# Mutating a minibinder against a DinB superfamily protein

The target is a DinB superfamily protein from Bacillaceae.

Target sequence: MSDILFKQFEQVRSWTIEVIKSIPEDIVHITPRGFSNNILWQIGHILSSTEYFLFELPEKNNHLPDNYVELFGTGTSPEQWKQRVPTVAQLITDLERQSDHIKQMSNNQMNQTIAKPKHGFQTVEDCASFSVLHEALHIGKIEEMKRILTCLE

Starting binder: MSEEERRKAEELYEEFRSLVERGEYRAAYRVLRRYAFFNNEVANEVGQTPEGRRLYDEAFDELLAQ

A model of the two together, with the target as the first chain:
């Protein structure tokens, strides 16, 4: 079970980074008509949400800069940003470091019960399984944002 | 945000506004992409106004109609 899940994390993260590297950097701050956020936010949201499901929720740990949840957490938006935000290059670095932290997790850590179950999740493995699906969902949003923004040229 | 960054953002916003007002929507969109060189702080403070949102919406909607 955990071996398949680790392979899925590697595959989805490789896909995420491949997609991000294909995006013209001059469109990542543009919110497409009908969307509530931009590509840069989507990248940060993948990163912040994965950290939440795999490390913060189960162990109250967070390897990311303190302000990322305020920039990229659920319910935030680029319109609320009052400070400089990370570059795409910085977010790629953060995604790669997060992938390294995930690779260091053991099967024992994956099987741990969450002290206060949330969102119907009982174990770390439950959170991790959802996190893979969540990342794939947001990759799809990023690809549609890219398509829309590049077709307007 | 530096004074230079703000000045550049204001120049790009004025260029964007002028192009939208003349109906030059593709050129306006190219200016908008150059504007994305600035971090969100500059872009938000200069361009995320009610006027800026209205001009953006007009340019985007007109380009989609083509």

All structures are computed, and every effect on binding is a judgment from a prediction model's scoring of the interface, not a measurement.

## p.Ala36Phe + p.Asn40Tyr

This pair of binder mutations is predicted to stabilize the complex, and the candidate becomes the incumbent, the best design so far. In helix 2, Ala36 only grazes target His29, whereas Phe36 covers His29 and Ile30. In helix 3, Tyr40 trades asparagine's backbone hydrogen bond with target Gln83 for one with Val85, and lies against target His29, Arg84 and Val85. The added aromatic surface plausibly outweighs the loss of binder Glu5's salt bridge and an Asn44 hydrogen bond.

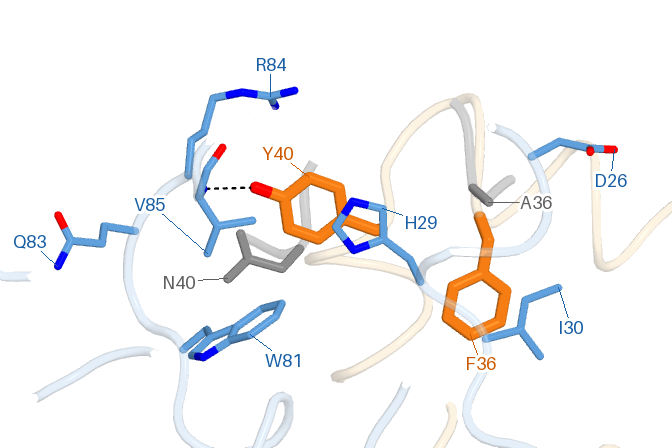
Binder p.Ala36Phe + p.Asn40Tyr near target His29, Ile30 and Val85, with old side chains gray, new ones orange and target residues blue. Dashes in these pictures mark polar contacts in a single prediction; a bond that most other predictions lack is treated as absent in the text.

## p.Glu41Ile + p.Tyr56Lys

This candidate is far inferior by the score, and the model cannot place it reliably. In the incumbent, binder Glu41 only brushes target Lys82, Gln83 and Arg84, and binder Tyr56 has no consistent partner. Such sparse contacts do not explain the drop.

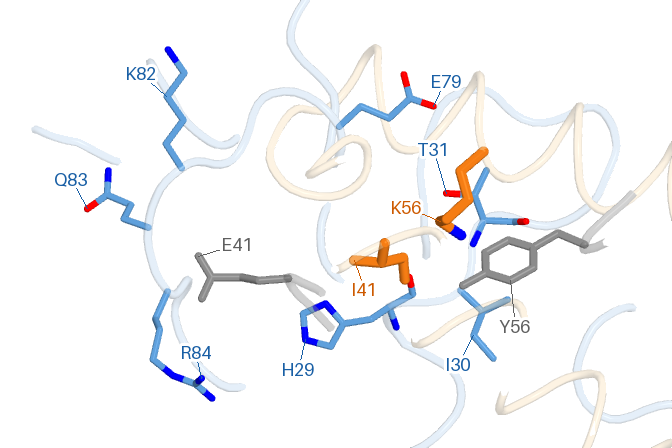
p.Glu41Ile + p.Tyr56Lys overlaid on the earlier pose, with target Thr31, Gln83 and Arg84.

## p.Glu41Ile + p.Tyr56Lys + p.Asp57Asn

Adding a third mutation to that pair is again predicted to destabilize the complex greatly, leaving the binding mode uncertain. Neutralizing Asp57 in helix 4 forfeits a salt bridge with target Arg33, but the other two mutations already fare badly without it.

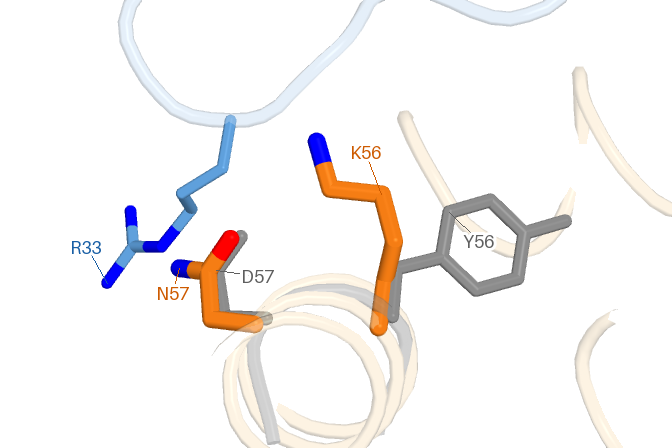
p.Tyr56Lys + p.Asp57Asn overlaid on the earlier pose, with target Arg33.

## p.Arg26Lys

Alone, p.Arg26Lys is superior by the score and is carried forward. The incumbent's Arg26, in helix 2, makes no lasting contact, while lysine rests against target Glu153. The shorter side chain may fit better beside this acid while keeping a complementary charge.

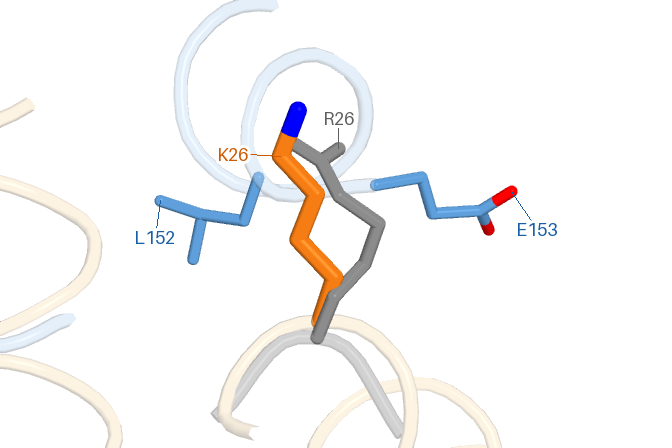
p.Arg26Lys beside target Leu152 and Glu153.

## p.Arg34Lys + p.Tyr35Leu + p.Glu41Ile

Together these mutations are predicted to stabilize the complex, giving a new incumbent. Binder positions 34 and 35 stay out of steady contact. Ile41 exchanges glutamate's salt bridge with target Arg84 for packing against Gln83, while binder Tyr40 reaches target Trp81 and binder Gln48 reaches target Glu79. Helix 3 may sit more snugly, although isoleucine's earlier showing suggests that context matters.

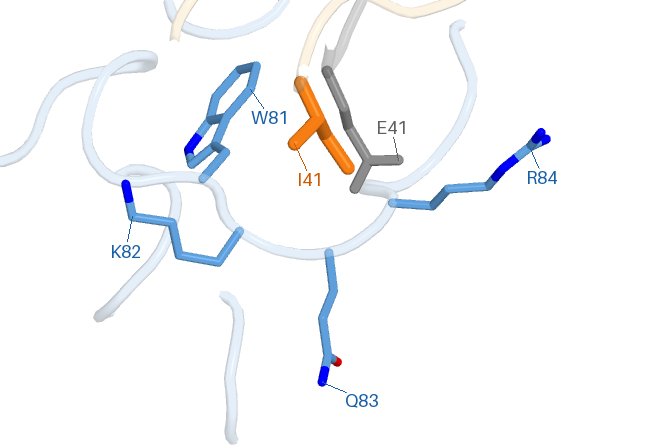
p.Glu41Ile beside target Trp81, Lys82, Gln83 and Arg84.

## p.Glu5Ala + p.Arg33Met + p.Phe36Leu + p.Leu63Ala

A large predicted destabilization follows, with no dependable docking. Binder Arg33 had bridged target Asp26 and Glu153 while lying across Ile27 and Ile30; methionine cannot supply that charge. The binder also loses Phe36's ring and Leu63's reach toward target Leu152, so the causes cannot be separated.

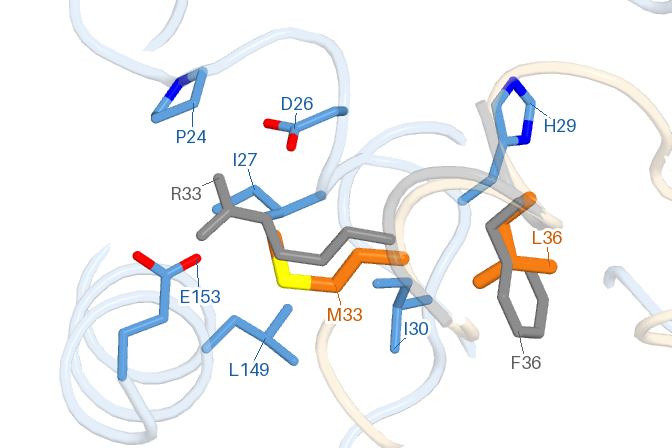
p.Arg33Met + p.Phe36Leu overlaid on the earlier pose, with target Asp26, Ile30 and Glu153.

## p.Tyr56Lys

Tested singly, p.Tyr56Lys leaves the score essentially unchanged and is not adopted. Unlike the idle tyrosine, lysine hydrogen-bonds to the backbone of target Thr31. Binder Arg53 gains a salt bridge with target Glu79, but binder Tyr40 leaves target Trp81, so gains and losses may cancel.

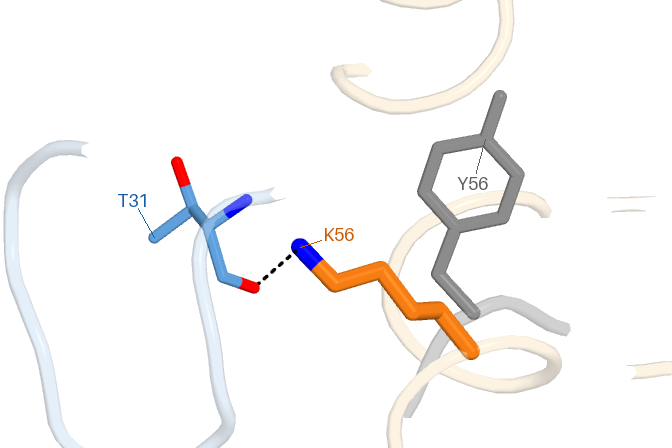
p.Tyr56Lys near target Thr31.

## p.Glu5Leu + p.Arg30Gln + p.Asp57Gln + p.Leu64Ile

By the score this candidate is far inferior, and its placement is unresolved. Binder Asp57 had paired with target Arg33, binder Leu64 had touched target Arg33 and Leu152, and binder Arg30 had skimmed target Glu153. Altered charge or packing could be responsible, but no mutation is isolated.

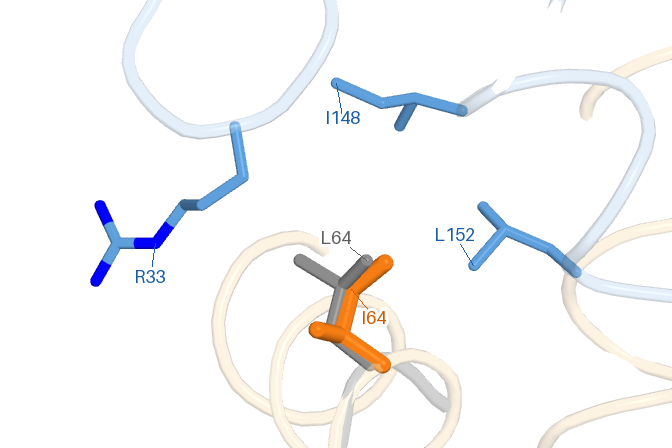
p.Leu64Ile overlaid on the earlier pose, with target Arg33, Ile148 and Leu152.

## p.Phe37Trp + p.Tyr40Ala + p.Gln48Arg

These mutations are predicted to destabilize the complex severely. Trp37 keeps phenylalanine's contacts with target Glu25 and Asp26. Ala40, however, retains only target His29, losing Trp81, Arg84, Val85 and the backbone hydrogen bond. Arg48 still engages target Glu79 but brings positive charge near Lys82. Lost packing and repulsion probably both contribute.

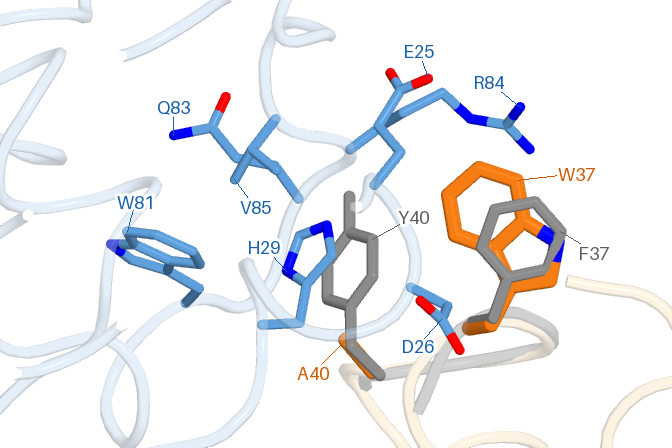
p.Phe37Trp + p.Tyr40Ala with target Glu25, Asp26, His29 and Val85.

## p.Gln48Ser + p.Tyr56Lys + p.Asp57Asn + p.Leu64Glu

This combination is superior by the score and replaces the incumbent. Ser48 still touches target Glu79, without glutamine's backbone hydrogen bond, and Lys56 has no steady partner. Asn57 converts the salt bridge with target Arg33 into a hydrogen bond, while Glu64 gives up leucine's packing and only skims target Ile148 and Leu152. Binder Glu5 regains target Arg84, but binder Phe60 loses target Ile30 and Leu149.

The contacts do not readily explain the gain. The binder now carries Ile41, Lys56 and Asn57, a trio that fared badly in an earlier background.

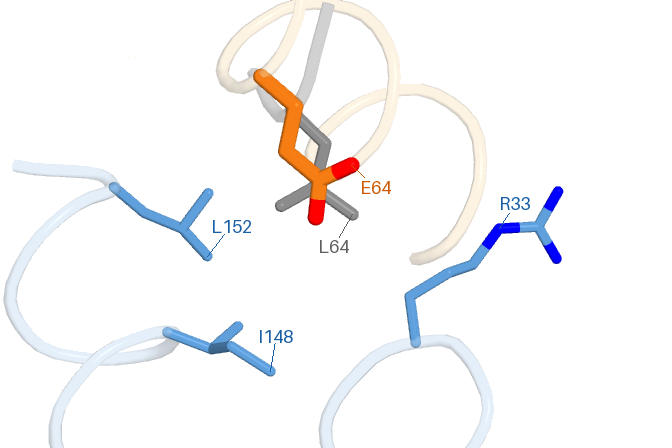
p.Leu64Glu near target Arg33, Ile148 and Leu152.

## p.Arg30Leu + p.Arg33His + p.Phe60Asp

The predicted complex is greatly destabilized, and no trustworthy arrangement emerges. Histidine is shorter than binder Arg33 and mostly neutral, a poor match for target Asp26 and Glu153. Aspartate puts a charge where binder Phe60 had lain against target Arg33 and Leu152. Either change could account for the loss.

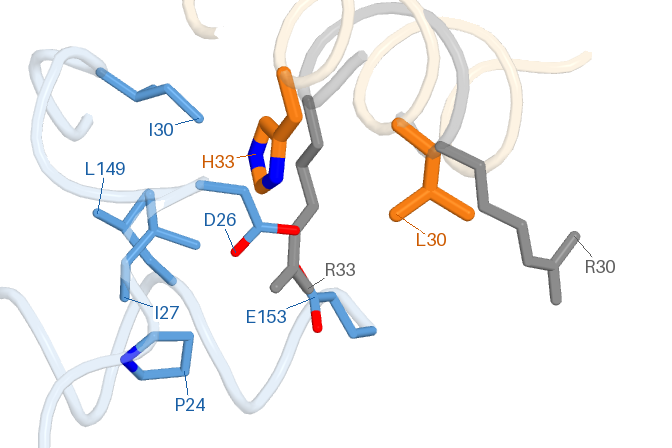
p.Arg30Leu + p.Arg33His with target Asp26, Ile30 and Glu153.

## p.Arg33Tyr + p.Asn44Ile + p.Phe60Asn

Here too the candidate is far inferior by the score and cannot be positioned with confidence. Tyrosine lacks the charge for binder Arg33's salt bridges, isoleucine's side chain cannot reproduce Asn44's hydrogen bond to the backbone of target Pro78, and asparagine offers little of Phe60's nonpolar surface.

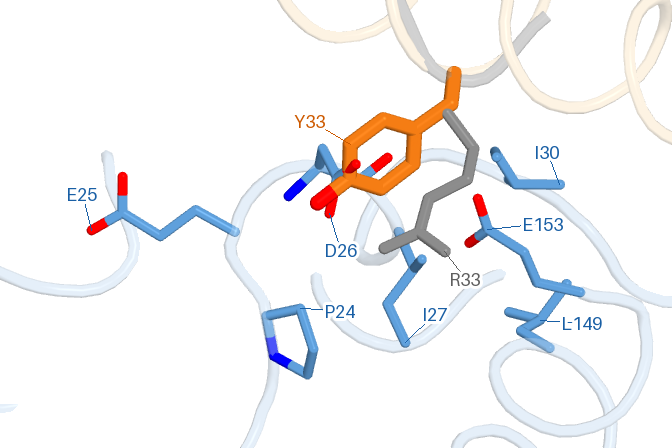
p.Arg33Tyr overlaid on the earlier pose, with target Asp26, Ile27 and Glu153.

## p.Phe37Tyr + p.Asp61Ser

The pair is neutral by the score, so the incumbent stays. Tyr37 preserves the ring against target Glu25 and Asp26. Ser61 still touches target Arg33 but loses the salt bridge, which binder Glu64 takes over, plausibly compensating.

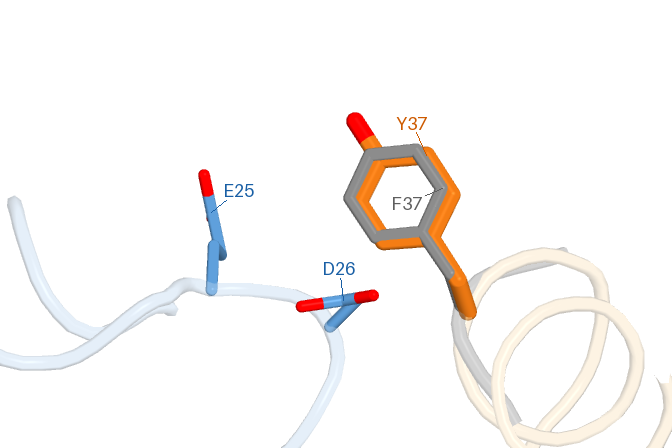
p.Phe37Tyr beside target Glu25 and Asp26.

## p.Tyr29Phe + p.Arg30Lys + p.Ser48Ala

Though conservative, these mutations are predicted to destabilize the complex. Phe29 contacts target Leu149 and Leu152 but loses tyrosine's hydrogen bond to the Leu149 backbone. Binder position 30 remains unengaged, Ala48 scarcely reaches target Glu79, and binder Glu5's salt bridge disappears. The missing hydroxyl groups may matter.

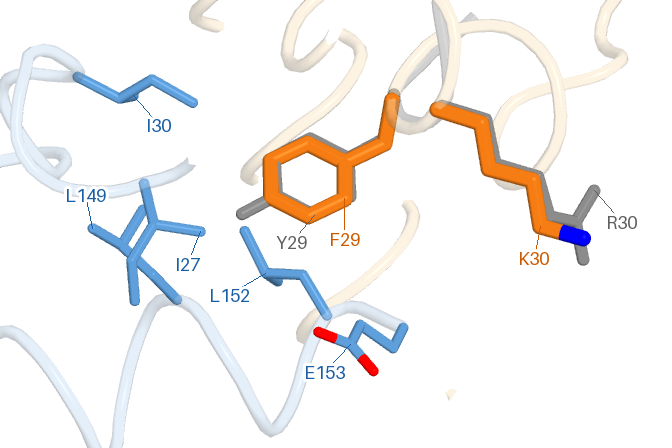
p.Tyr29Phe + p.Arg30Lys near target Leu149, Leu152 and Glu153.

## p.Tyr29Pro + p.Phe36Ile + p.Phe60Thr

The score marks this candidate as far inferior, with its docking in doubt. It removes the aromatic rings that meet target His29, Ile30 and Leu152. Proline may also distort the binder's helix 2, since it lacks a backbone amide hydrogen.

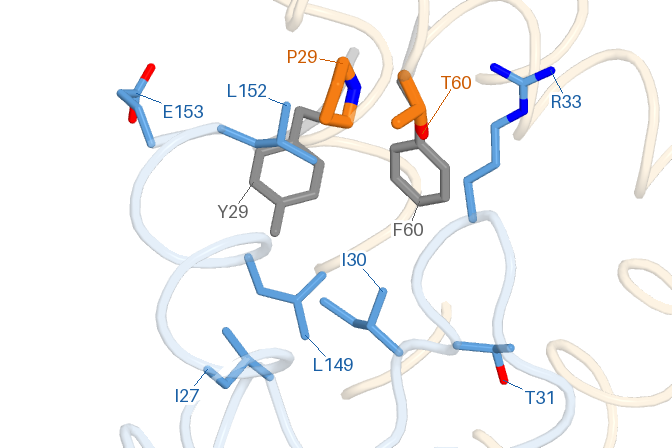
p.Tyr29Pro + p.Phe60Thr with target Arg33, Leu149 and Leu152.

## p.Ile41His + p.Glu64Leu

This pair is predicted to destabilize the complex sharply and yields no reliable placement. Binder Ile41 had nestled against target Lys82, Gln83 and Arg84, where a polar ring may fit poorly. Leucine at binder position 64 served in earlier incumbents, which casts suspicion on histidine without isolating it.

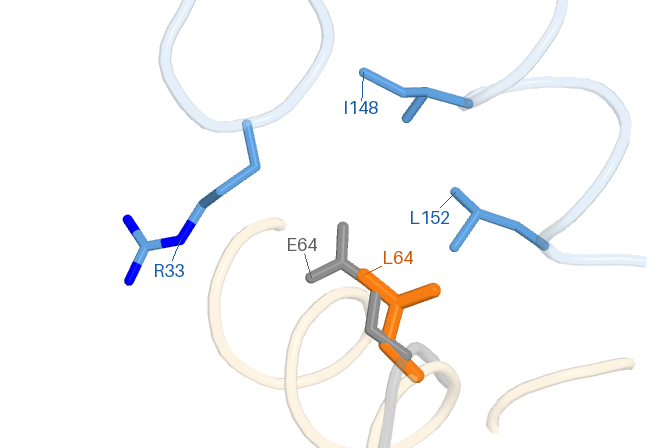
p.Glu64Leu overlaid on the earlier pose, with target Arg33, Ile148 and Leu152.

## p.Ile41Thr + p.Phe60Trp

Again the candidate is far inferior by the score, its orientation uncertain. Threonine offers less nonpolar surface than Ile41 to the target loop around Gln83, and tryptophan may be too bulky for Phe60's place by target Arg33 and Leu152.

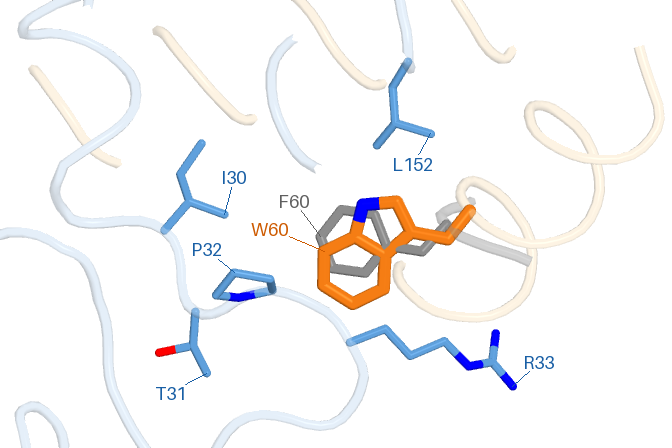
p.Phe60Trp with target Ile30, Arg33 and Leu152.

## p.Gly47Leu

No appreciable change in stability is predicted for p.Gly47Leu, and it is not retained. Neither residue at this helix 3 position steadily contacts the target. Binder Lys56 gains a backbone hydrogen bond with target Thr31 and binder Phe60 reaches target Ile30, without evident benefit.

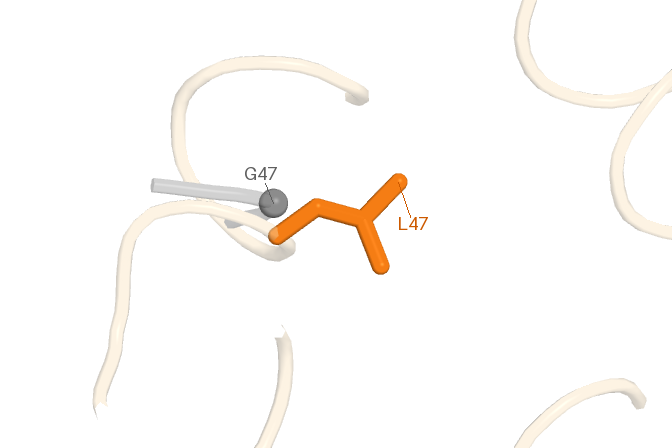
p.Gly47Leu, with no target residue close enough to draw.

## p.Phe37Lys + p.Ile41Glu + p.Asn57Asp + p.Asp61Glu

This candidate is inferior by the score. Lys37 keeps target Asp26 but loses Glu25, and Glu41 only brushes the loop that isoleucine packed against. Neither Asp57 nor Glu61 forms a salt bridge with target Arg33, although binder Glu64 does. Binder Glu5 and Asn44 lose their polar links, and binder Arg33 leaves target Ile30. Gains at binder Lys56 and Phe60 apparently cannot offset these losses.

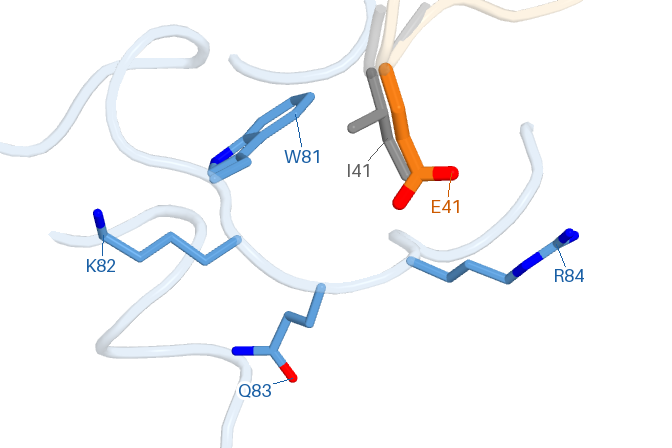
p.Ile41Glu beside target Lys82, Gln83 and Arg84.

## The resulting design

The best design is the incumbent established by p.Gln48Ser + p.Tyr56Lys + p.Asp57Asn + p.Leu64Glu. It also carries p.Ala36Phe + p.Asn40Tyr, p.Arg26Lys, and p.Arg34Lys + p.Tyr35Leu + p.Glu41Ile. It is far superior to the start by the score, with a confidently predicted interface.

Final binder: MSEEERRKAEELYEEFRSLVERGEYKAAYRVLRKLFFFNYIVANEVGSTPEGRRLKNEAFDELEAQ

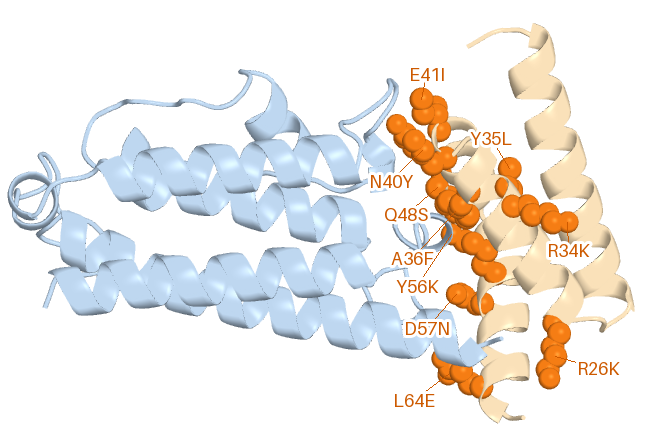
The final complex, target pale blue and binder pale orange, with mutated side chains as orange spheres.

## What the predictions favor

In binder helix 2, the predictions favor arginine at 33, between target Asp26 and Glu153, with lysine at 26. Aromatic residues surround it: Tyr29 bonding to the target Leu149 backbone, Phe36 over target His29 and Ile30, and phenylalanine or tyrosine at 37.

In helix 3, the target loop from Trp81 to Val85 appears to suit binder Tyr40 and nonpolar Ile41, with small polar Asn44 and Ser48 meeting target Pro78 and Glu79. In helix 4, binder Phe60 and Leu63 cover target Leu152, while target Arg33 takes polar partners at binder 57 and 61, with a nearby acid.

Candidates that replace binder Arg33 or Phe60, strip the ring from 36 or 40, or exchange Ile41 for a polar residue all score worse, so these changes are best avoided. Each was tested alongside other mutations, however, and the same mutation can fare differently in another background.